# Nanobody design against a Flavobacterium receiver domain

The target is a response regulator receiver domain-containing protein from Flavobacterium. Receiver domains typically take part in bacterial signalling by accepting a phosphoryl group on a conserved aspartate. The binder is a nanobody, a single antibody domain that usually meets its target through three loops, CDR1 to CDR3.

Target sequence: MKKSVLIIDNDPIYRTISQKIIEKLDLAETIFVEKNGYTAIDFIINVLATKSKLPEIIFLDIEMPVMNGWEFMDEYCKIENTLLTGIEIYIVSSSISQVDKDKAKSYSEIKDFISKPLTIENLKTILG

Starting nanobody sequence: EVQLVESGGGLVQAGGSLRLSCVASGISLSEGILAWYRQPPGNERDWVATIYEDMTDYADSVKGRFTVSRDNAKNTLYLQMNSLEPEDTATYYCWDQWNDIWGQGTLVTVSS

Predicted starting complex, target first:
């Protein structure tokens, strides 16, 4: 069964290309997009409050204005709701620093760290 | 046989320009997710630019200086490189992500 996906990235071109690839390959049931951590947190809180469909996979950029990816993770982890325990988060970043990779591993919610750009092979492996 | 062949590399002085070409045979580039990567001497391949349909995206280090484009009639991907700097020295590769096919690369050397 195809999964619902949330893409959190401040680059509108990157979001659009990623979304179109997923759609062309028919890899997702629903694709949600958010432009920074703040709007993404607001989206998740609203989905929980309205009991709407939650994303099952999140692709999370780190370098974003307003609320970066780490600030998003901190706020996300404060949401104490068992419905979130099944969501897999993938960090997608142009940064390859070991500090960021190690920090990602400290969150049980983060499944993997992937270098940008998110490729067709990445998408097939994660969503296929 | 399916292949991608880059050309247009060479020696250029800093501040100069080059246009790279990537000609496809055995496949059509018109609906491809196409990219340019570069490999500086002694380093790993770095992403440079992507084109898909009419959308383009660029690495921060090349934004405003490089332009990726496609000519469907010639089945060719281009990379226009302006305001070249010595750190742009690399072997440049084209990649068809959909079919997972790489070109052989073309060397660009930017002298100071």
């Amino acid at each position: 069964m195809k999964k619902s996906v949330l893409i959190i990235d401040n680059d509108p071109i990157y979001r659009t290309i990623s979304q179109k690839i997923i759609e062309k390959l028919d890899l997702a049931e629903t694709i949600f997009v958010e432009k920074n951590g703040y709007t993404a947190i607001d989206f998740i809180i609203n989905v929980l409050a309205t009991k709407s469909k939650l994303p099952e996979i999140i692709f999370l950029d780190i370098e974003m204005p307003v609320m970066n990816g780490w600030e998003f993770m901190d706020e996300y982890c404060k949401i104490e709701n068992t419905l979130l325990t099944g969501i897999e988060i993938y960090i997608v970043s142009s940064s390859i620093s070991q500090v960021d990779k190690d920090k990602a591993k400290s969150y049980s919610e983060i499944k993997d760290f992937i270098s940008k750009p998110l490729t067709i092979e990445n998408l097939k492996t994660i969503l296929g | 046989e399916v292949q991608l062949v880059e050309s247009g590399g060479g020696l250029v002085q800093a501040g100069g320009s080059l246009r790279l070409s990537c000609v496809a045979s055995g496949i059509s580039l018109s609906e491809g997710i196409l990219a340019w990567y570069r490999q500086p001497p002694g380093n790993e391949r770095d992403w440079v630019a992507t084109i898909y349909e009419d959308m383009t995206d660029y690495a921060d280090s090349v934004k405003g200086r490089f332009t990726v484009s496609r000519d469907n009639a010639k089945n060719t991907l281009y990379l226009q490189m302006n305001s070249l700097e010595p750190e742009d020295t690399a072997t440049y590769y084209c990649w068809d992500q959909w079919n997972d096919i790489w070109g052989q690369g073309t060397l660009v050397t930017v002298s100071s």

Both chains are numbered sequentially as shown, so the nanobody numbers do not follow an antibody scheme.

The site on the target centres on a helix carrying Ile13, Tyr14, Thr16, Ile17, Lys20, Ile21 and Lys24. Beside it lie Asp11, Glu63, Ser94, Lys116, Pro117 and Thr119 in loops, then Ile120 and Glu121 in another helix. The surface is therefore mixed: greasy isoleucines sit among lysines, with acidic residues at the edges.

In the starting model, the binder's CDR2 lies along the first helix. Tyr52 rests against target Lys20, Glu53 forms a salt bridge with the same lysine, and Met55 covers Thr16, Ile17 and Lys20. Asp57 touches Ile13 and sits near Asp11. From CDR1, Ile33 meets Ile21. In CDR3, Trp95 and Gln97 meet Thr119 and Ile120, while Trp98 covers Lys24, Leu25 and Ile120. Framework residue Trp47 contacts Pro117.

Everything here is computed: the structures are models, and the outcomes are predicted rankings, not measured affinities. Whether any of these designs really binds is unknown. Each step tries a mutation on the parent sequence, meaning the best design so far.

## Step 1: Tyr52→Gln

On this prediction, Tyr52→Gln would make binding weaker, so the parent sequence stays as it is. Tyr52, in the binder's CDR2, lies against target Lys20. With glutamine, the model gives no trustworthy placement from which to read new contacts. A likely reason is the loss of the aromatic ring, which glutamine cannot replace.

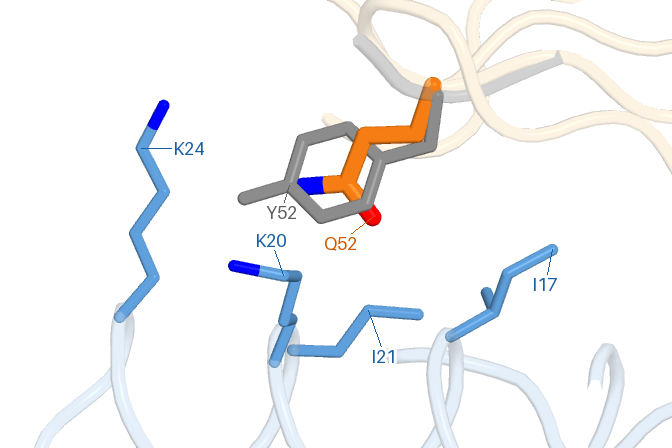
Tyr52→Gln, with the old binder side chain in gray, the new one in orange and target residues Ile17, Lys20, Ile21 and Lys24 in blue; the variant is laid onto the earlier pose. Dashes in these pictures mark polar contacts in a single prediction; a bond that most other predictions lack is treated as absent in the text.

## Step 2: Trp98→Arg

In the Trp98→Arg variant, the modelled interaction with the target is weakened, and the parent sequence is kept. The CDR3 tryptophan covers target Lys24, Leu25 and Ile120. The arginine version has no dependable pose. Arginine brings a positive charge towards Lys24, which is also positive, so repulsion is a plausible cause.

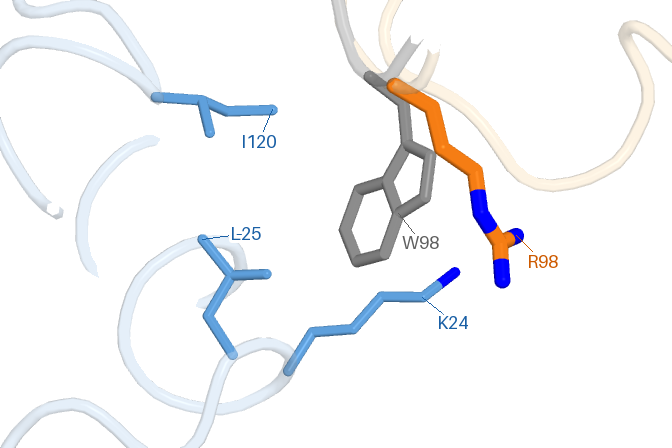
Trp98→Arg laid onto the earlier pose, near target residues Lys24, Leu25 and Ile120.

## Step 3: Asp57→Asn

Binding-wise, the Asp57→Asn variant is predicted to be improved, and it becomes the parent sequence. Asp57, in CDR2, touches target Ile13 but lies close to Asp11, another negative charge. Asn57 keeps the contact with Ile13 and adds one with Tyr14. The gain probably reflects relief of the repulsion, since asparagine is similar in size but neutral.

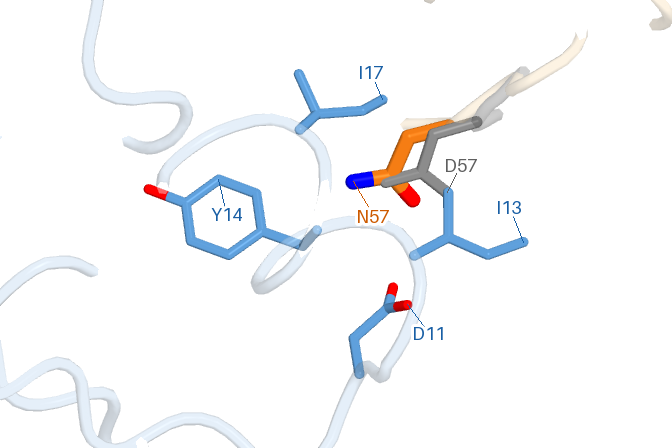
Asp57→Asn in CDR2, near target residues Asp11, Ile13, Tyr14 and Ile17.

## Step 4: Trp98→Leu

On this prediction, Trp98→Leu would make binding weaker, and the mutation is not carried forward. Tryptophan spans target Lys24, Leu25 and Ile120, whereas leucine reaches only Lys24. Contacts elsewhere also disappear: Ile33 with Ile120, Met55 with Lys20, and Gln97 with Thr119. Leucine's smaller size may leave this corner poorly covered.

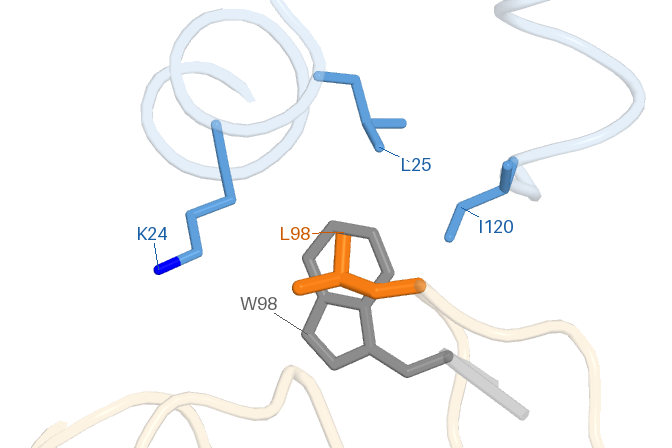
Trp98→Leu in CDR3, near target residues Lys24, Leu25 and Ile120.

## Step 5: Thr56→Tyr

In the Thr56→Tyr variant, the modelled interaction with the target is about the same, so the parent sequence stays. Thr56, in CDR2, makes only marginal contact with target Ile13, and so does the tyrosine. The larger aromatic side chain apparently finds nothing more to hold, which fits the lack of change.

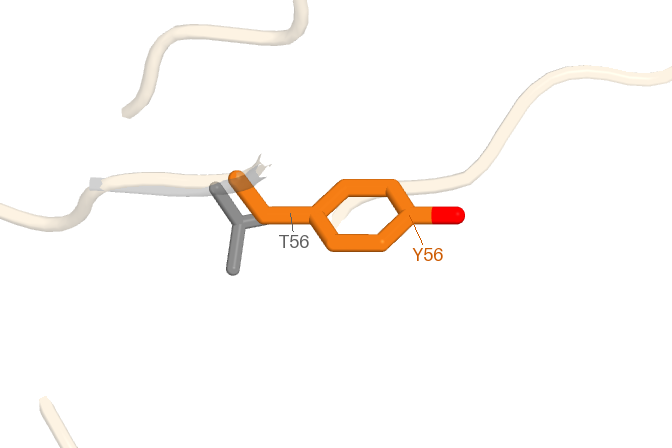
Thr56→Tyr in CDR2, where no target residue is close enough to be drawn.

## Step 6: Ile33→Val

Binding-wise, the Ile33→Val variant is predicted to be improved, and it becomes the new parent sequence. Ile33, in CDR1, touches target Ile21 and Ile120; the shorter valine keeps only Ile21. Meanwhile, Tyr52 gains a contact with Ile17. This exchange does not clearly explain the result, though the smaller side chain may let neighbouring residues settle better.

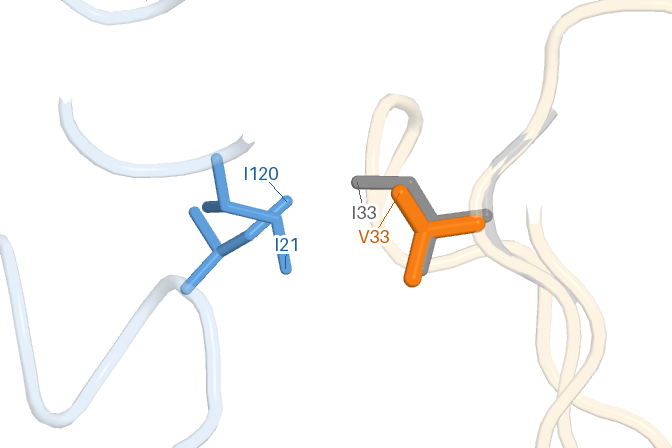
Ile33→Val in CDR1, near target residues Ile21 and Ile120.

## Step 7: Asn57→Phe

On this prediction, Asn57→Phe would make binding far weaker, so Asn57 is retained. In the parent model, this CDR2 residue rests on target Ile13. The phenylalanine variant has no pose firm enough to interpret. Although an aromatic ring might seem suited to a greasy neighbour, phenylalanine is much bulkier than asparagine and may not fit.

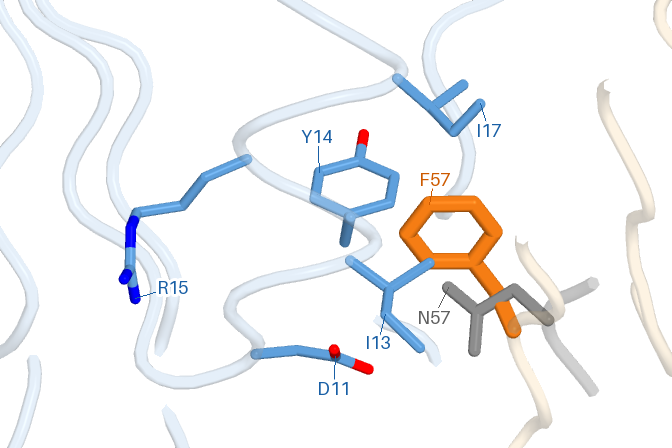
Asn57→Phe in CDR2, near target residues Asp11, Ile13, Tyr14, Arg15 and Ile17.

## Step 8: Glu31→Pro

In the Glu31→Pro variant, the modelled interaction with the target is severely weakened, and the mutation is dropped. Glu31, in CDR1, only grazes target Lys24, so its contacts do not account for so large a loss. The proline version lacks a reliable pose. Proline's rigid backbone may disturb the shape of the loop.

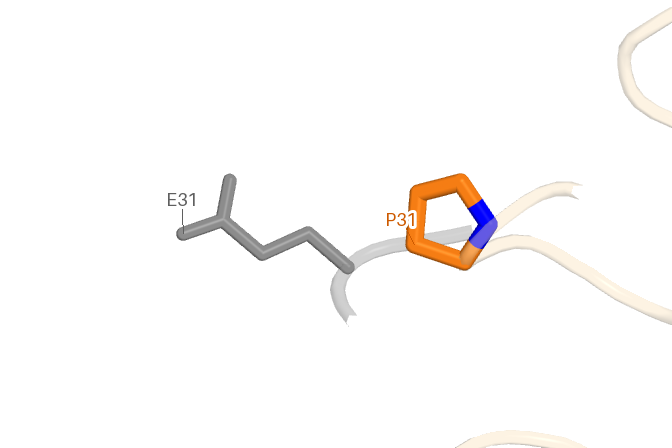
Glu31→Pro in CDR1, where no target residue is close enough to be drawn.

## Step 9: Trp98→Asp

Binding-wise, the Trp98→Asp variant is predicted to be far better, and it becomes the parent sequence. The tryptophan covers target Ile21, Lys24, Leu25 and Ile120. Aspartate gives up that broad cover for a salt bridge with Lys24. Around the same lysine, the backbone of Glu31 gains a hydrogen bond, and Val33 and Tyr52 gain contacts. The likely driver is the pairing of opposite charges, which neither arginine nor leucine could offer here.

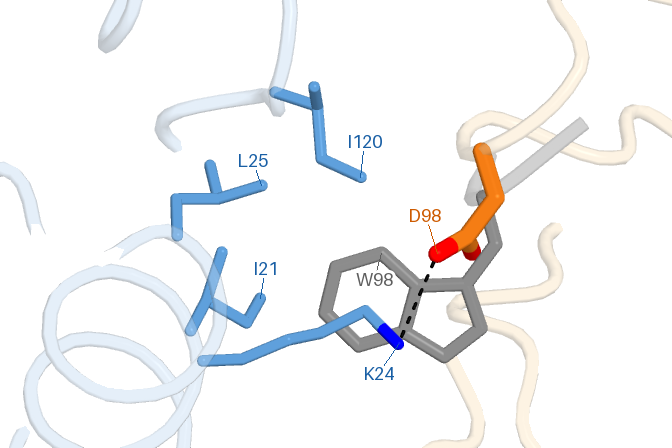
Trp98→Asp in CDR3, near target residues Ile21, Lys24, Leu25 and Ile120.

## Step 10: Gln97→His

On this prediction, Gln97→His would make binding far weaker, so glutamine stays. The CDR3 side chain of Gln97 rests on target Thr119 and Ile120 and hydrogen-bonds to the backbone of Ile120. Histidine yields no dependable placement. Its ring differs in shape from glutamine's flexible amide and may be unable to keep both the contact and the hydrogen bond.

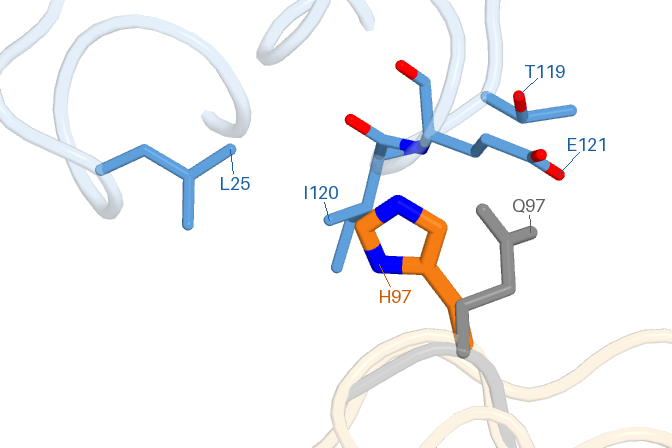
Gln97→His laid onto the earlier pose, near target residues Leu25, Thr119, Ile120 and Glu121.

## Step 11: Tyr52→Glu

In the Tyr52→Glu variant, the modelled interaction with the target is greatly weakened, and the parent sequence is unchanged. Tyr52 now touches target Lys20, Ile21 and Lys24. Glutamate could in principle attract the two lysines, yet its pose is not reliable. Charge alone seems a poor substitute for the aromatic ring.

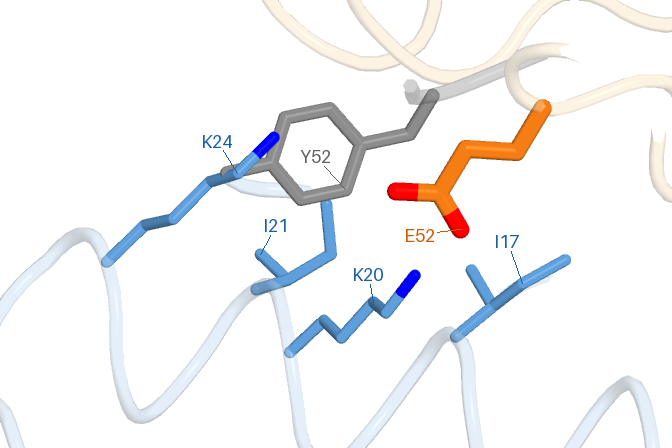
Tyr52→Glu in CDR2, near target residues Ile17, Lys20, Ile21 and Lys24.

## Step 12: Tyr52→Asp

Binding-wise, the Tyr52→Asp variant is predicted to be badly impaired, and it is not adopted. The tyrosine's contacts with target Lys20, Ile21 and Lys24 are again at stake, and again no clear pose replaces them. Aspartate is negative like glutamate but shorter still, so it probably covers even less of this surface.

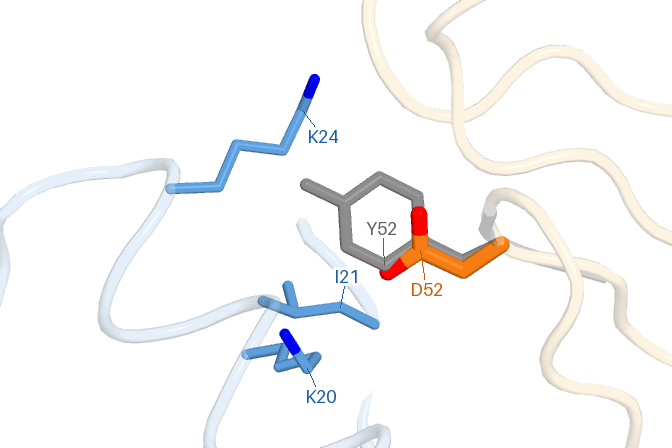
Tyr52→Asp laid onto the earlier pose, near target residues Lys20, Ile21 and Lys24.

## Step 13: Tyr52→Ile

On this prediction, Tyr52→Ile would make binding far weaker, and Tyr52 remains. Isoleucine is greasy, as is target Ile21, but the model finds no convincing position for it beside Ile21, Lys20 and Lys24. Hydrophobic character alone does not appear to be enough; the missing aromatic ring remains the simplest explanation.

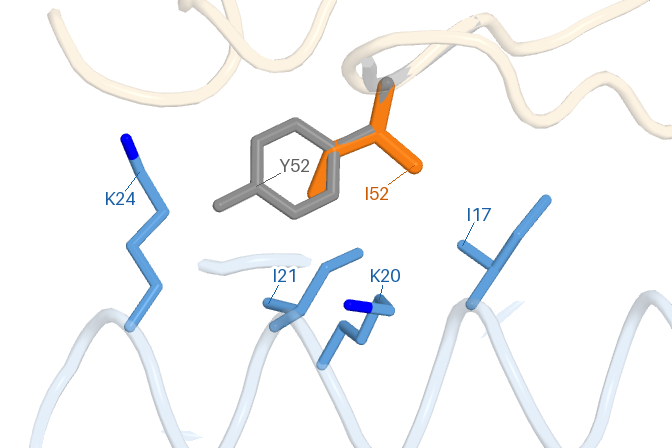
Tyr52→Ile laid onto the earlier pose, near target residues Ile17, Lys20, Ile21 and Lys24.

## Step 14: Met55→Lys

In the Met55→Lys variant, the modelled interaction with the target is greatly weakened, so methionine is kept. Met55, in CDR2, lies across target Thr16, Ile17 and Lys20. The lysine variant gives no usable pose. Its positive charge would approach Lys20, and repulsion there could explain the loss.

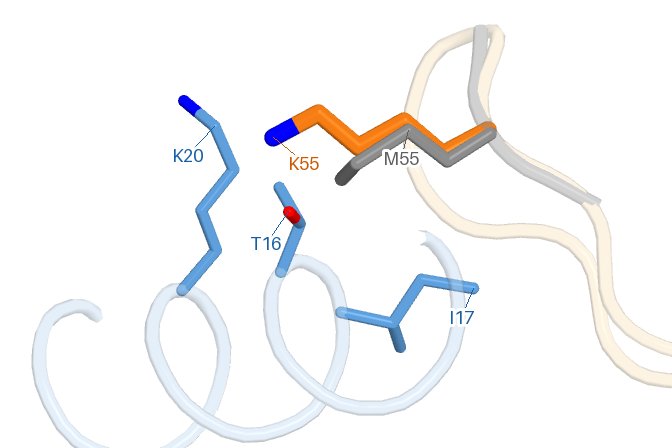
Met55→Lys laid onto the earlier pose, near target residues Thr16, Ile17 and Lys20.

## Step 15: Asp98→Phe

Binding-wise, the Asp98→Phe variant is predicted to be far worse, and Asp98 is retained. Phenylalanine touches target Ile21 and Lys24 but loses the salt bridge with Lys24. The Glu31 backbone hydrogen bond to Lys24 also goes, as do Val33's contacts with Lys24 and Ile120. Asn57 gains a hydrogen bond to Asp11, which evidently does not compensate. Losing the negative charge beside Lys24 is the likeliest cause.

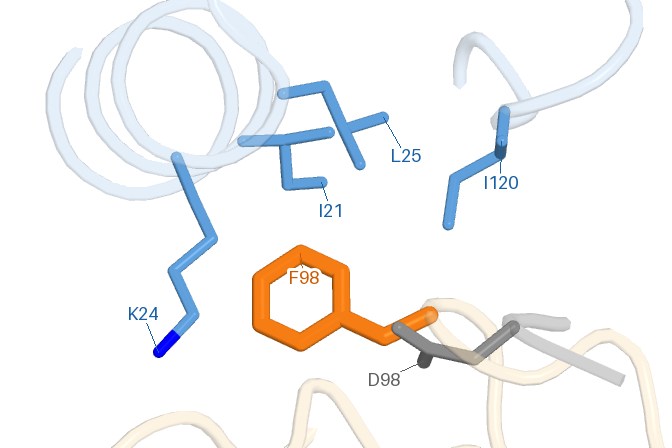
Asp98→Phe in CDR3, near target residues Ile21, Lys24, Leu25 and Ile120.

## Step 16: Asn57→Arg

On this prediction, Asn57→Arg would make binding far weaker, and the parent sequence stands. Asn57 rests on target Ile13 and Tyr14. Arginine could in principle attract nearby Asp11, but the model gives it no trustworthy pose. As with phenylalanine, its greater size is a plausible obstacle.

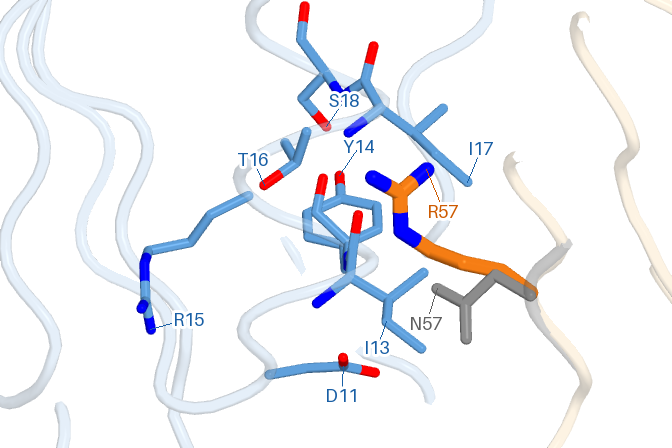
Asn57→Arg laid onto the earlier pose, near target residues Asp11, Ile13, Tyr14, Arg15, Thr16, Ile17 and Ser18.

## Final design

The best design overall is the parent sequence from step 9, which carries Asp57→Asn, Ile33→Val and Trp98→Asp. It is predicted to be far better than the starting nanobody, and its modelled interface is confident.

Final nanobody sequence: EVQLVESGGGLVQAGGSLRLSCVASGISLSEGVLAWYRQPPGNERDWVATIYEDMTNYADSVKGRFTVSRDNAKNTLYLQMNSLEPEDTATYYCWDQDNDIWGQGTLVTVSS

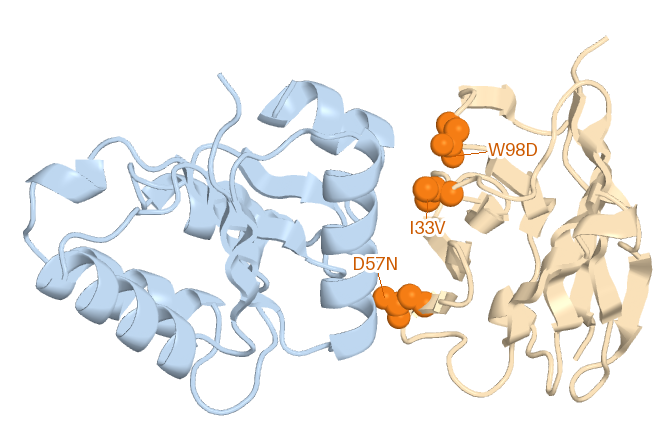
The whole final complex, with the target in pale blue, the binder in pale orange, and the side chains changed by Ile33→Val, Asp57→Asn and Trp98→Asp as orange spheres, near target residues such as Ile21, Ile13 and Lys24.

## What this target wants from a binder

The predictions favor an aromatic residue at binder position 52, against target Lys20, Ile21 and Lys24: polar, acidic and aliphatic replacements for tyrosine all fare worse. At position 98 they favor a negative charge to pair with Lys24. Aspartate is the only acid tried there, and arginine, leucine and phenylalanine all fall short of the parent they are tested against.

Position 57 favors a small, neutral, polar side chain beside Ile13, Tyr14 and Asp11. Negative charge is best avoided there, and so, it seems, is bulk. Position 33 favors a compact greasy residue facing Ile21, though only valine and isoleucine are compared and the reason remains unclear.

Met55 and Gln97 look worth keeping, the first for its uncharged cover over Thr16, Ile17 and Lys20, the second for its polar hold on Ile120. Each rests on a single failed replacement. Proline is best avoided at position 31, while position 56 appears tolerant and offers little to gain. Glu53, which pairs with Lys20, and Trp47 and Trp95, which touch Pro117 and Thr119, are never varied, so their importance is suggested only by their contacts.

More broadly, the predictions favor opposite charges facing the target's lysines, but only where the side chain fits: acids at position 52 fail despite having lysines nearby.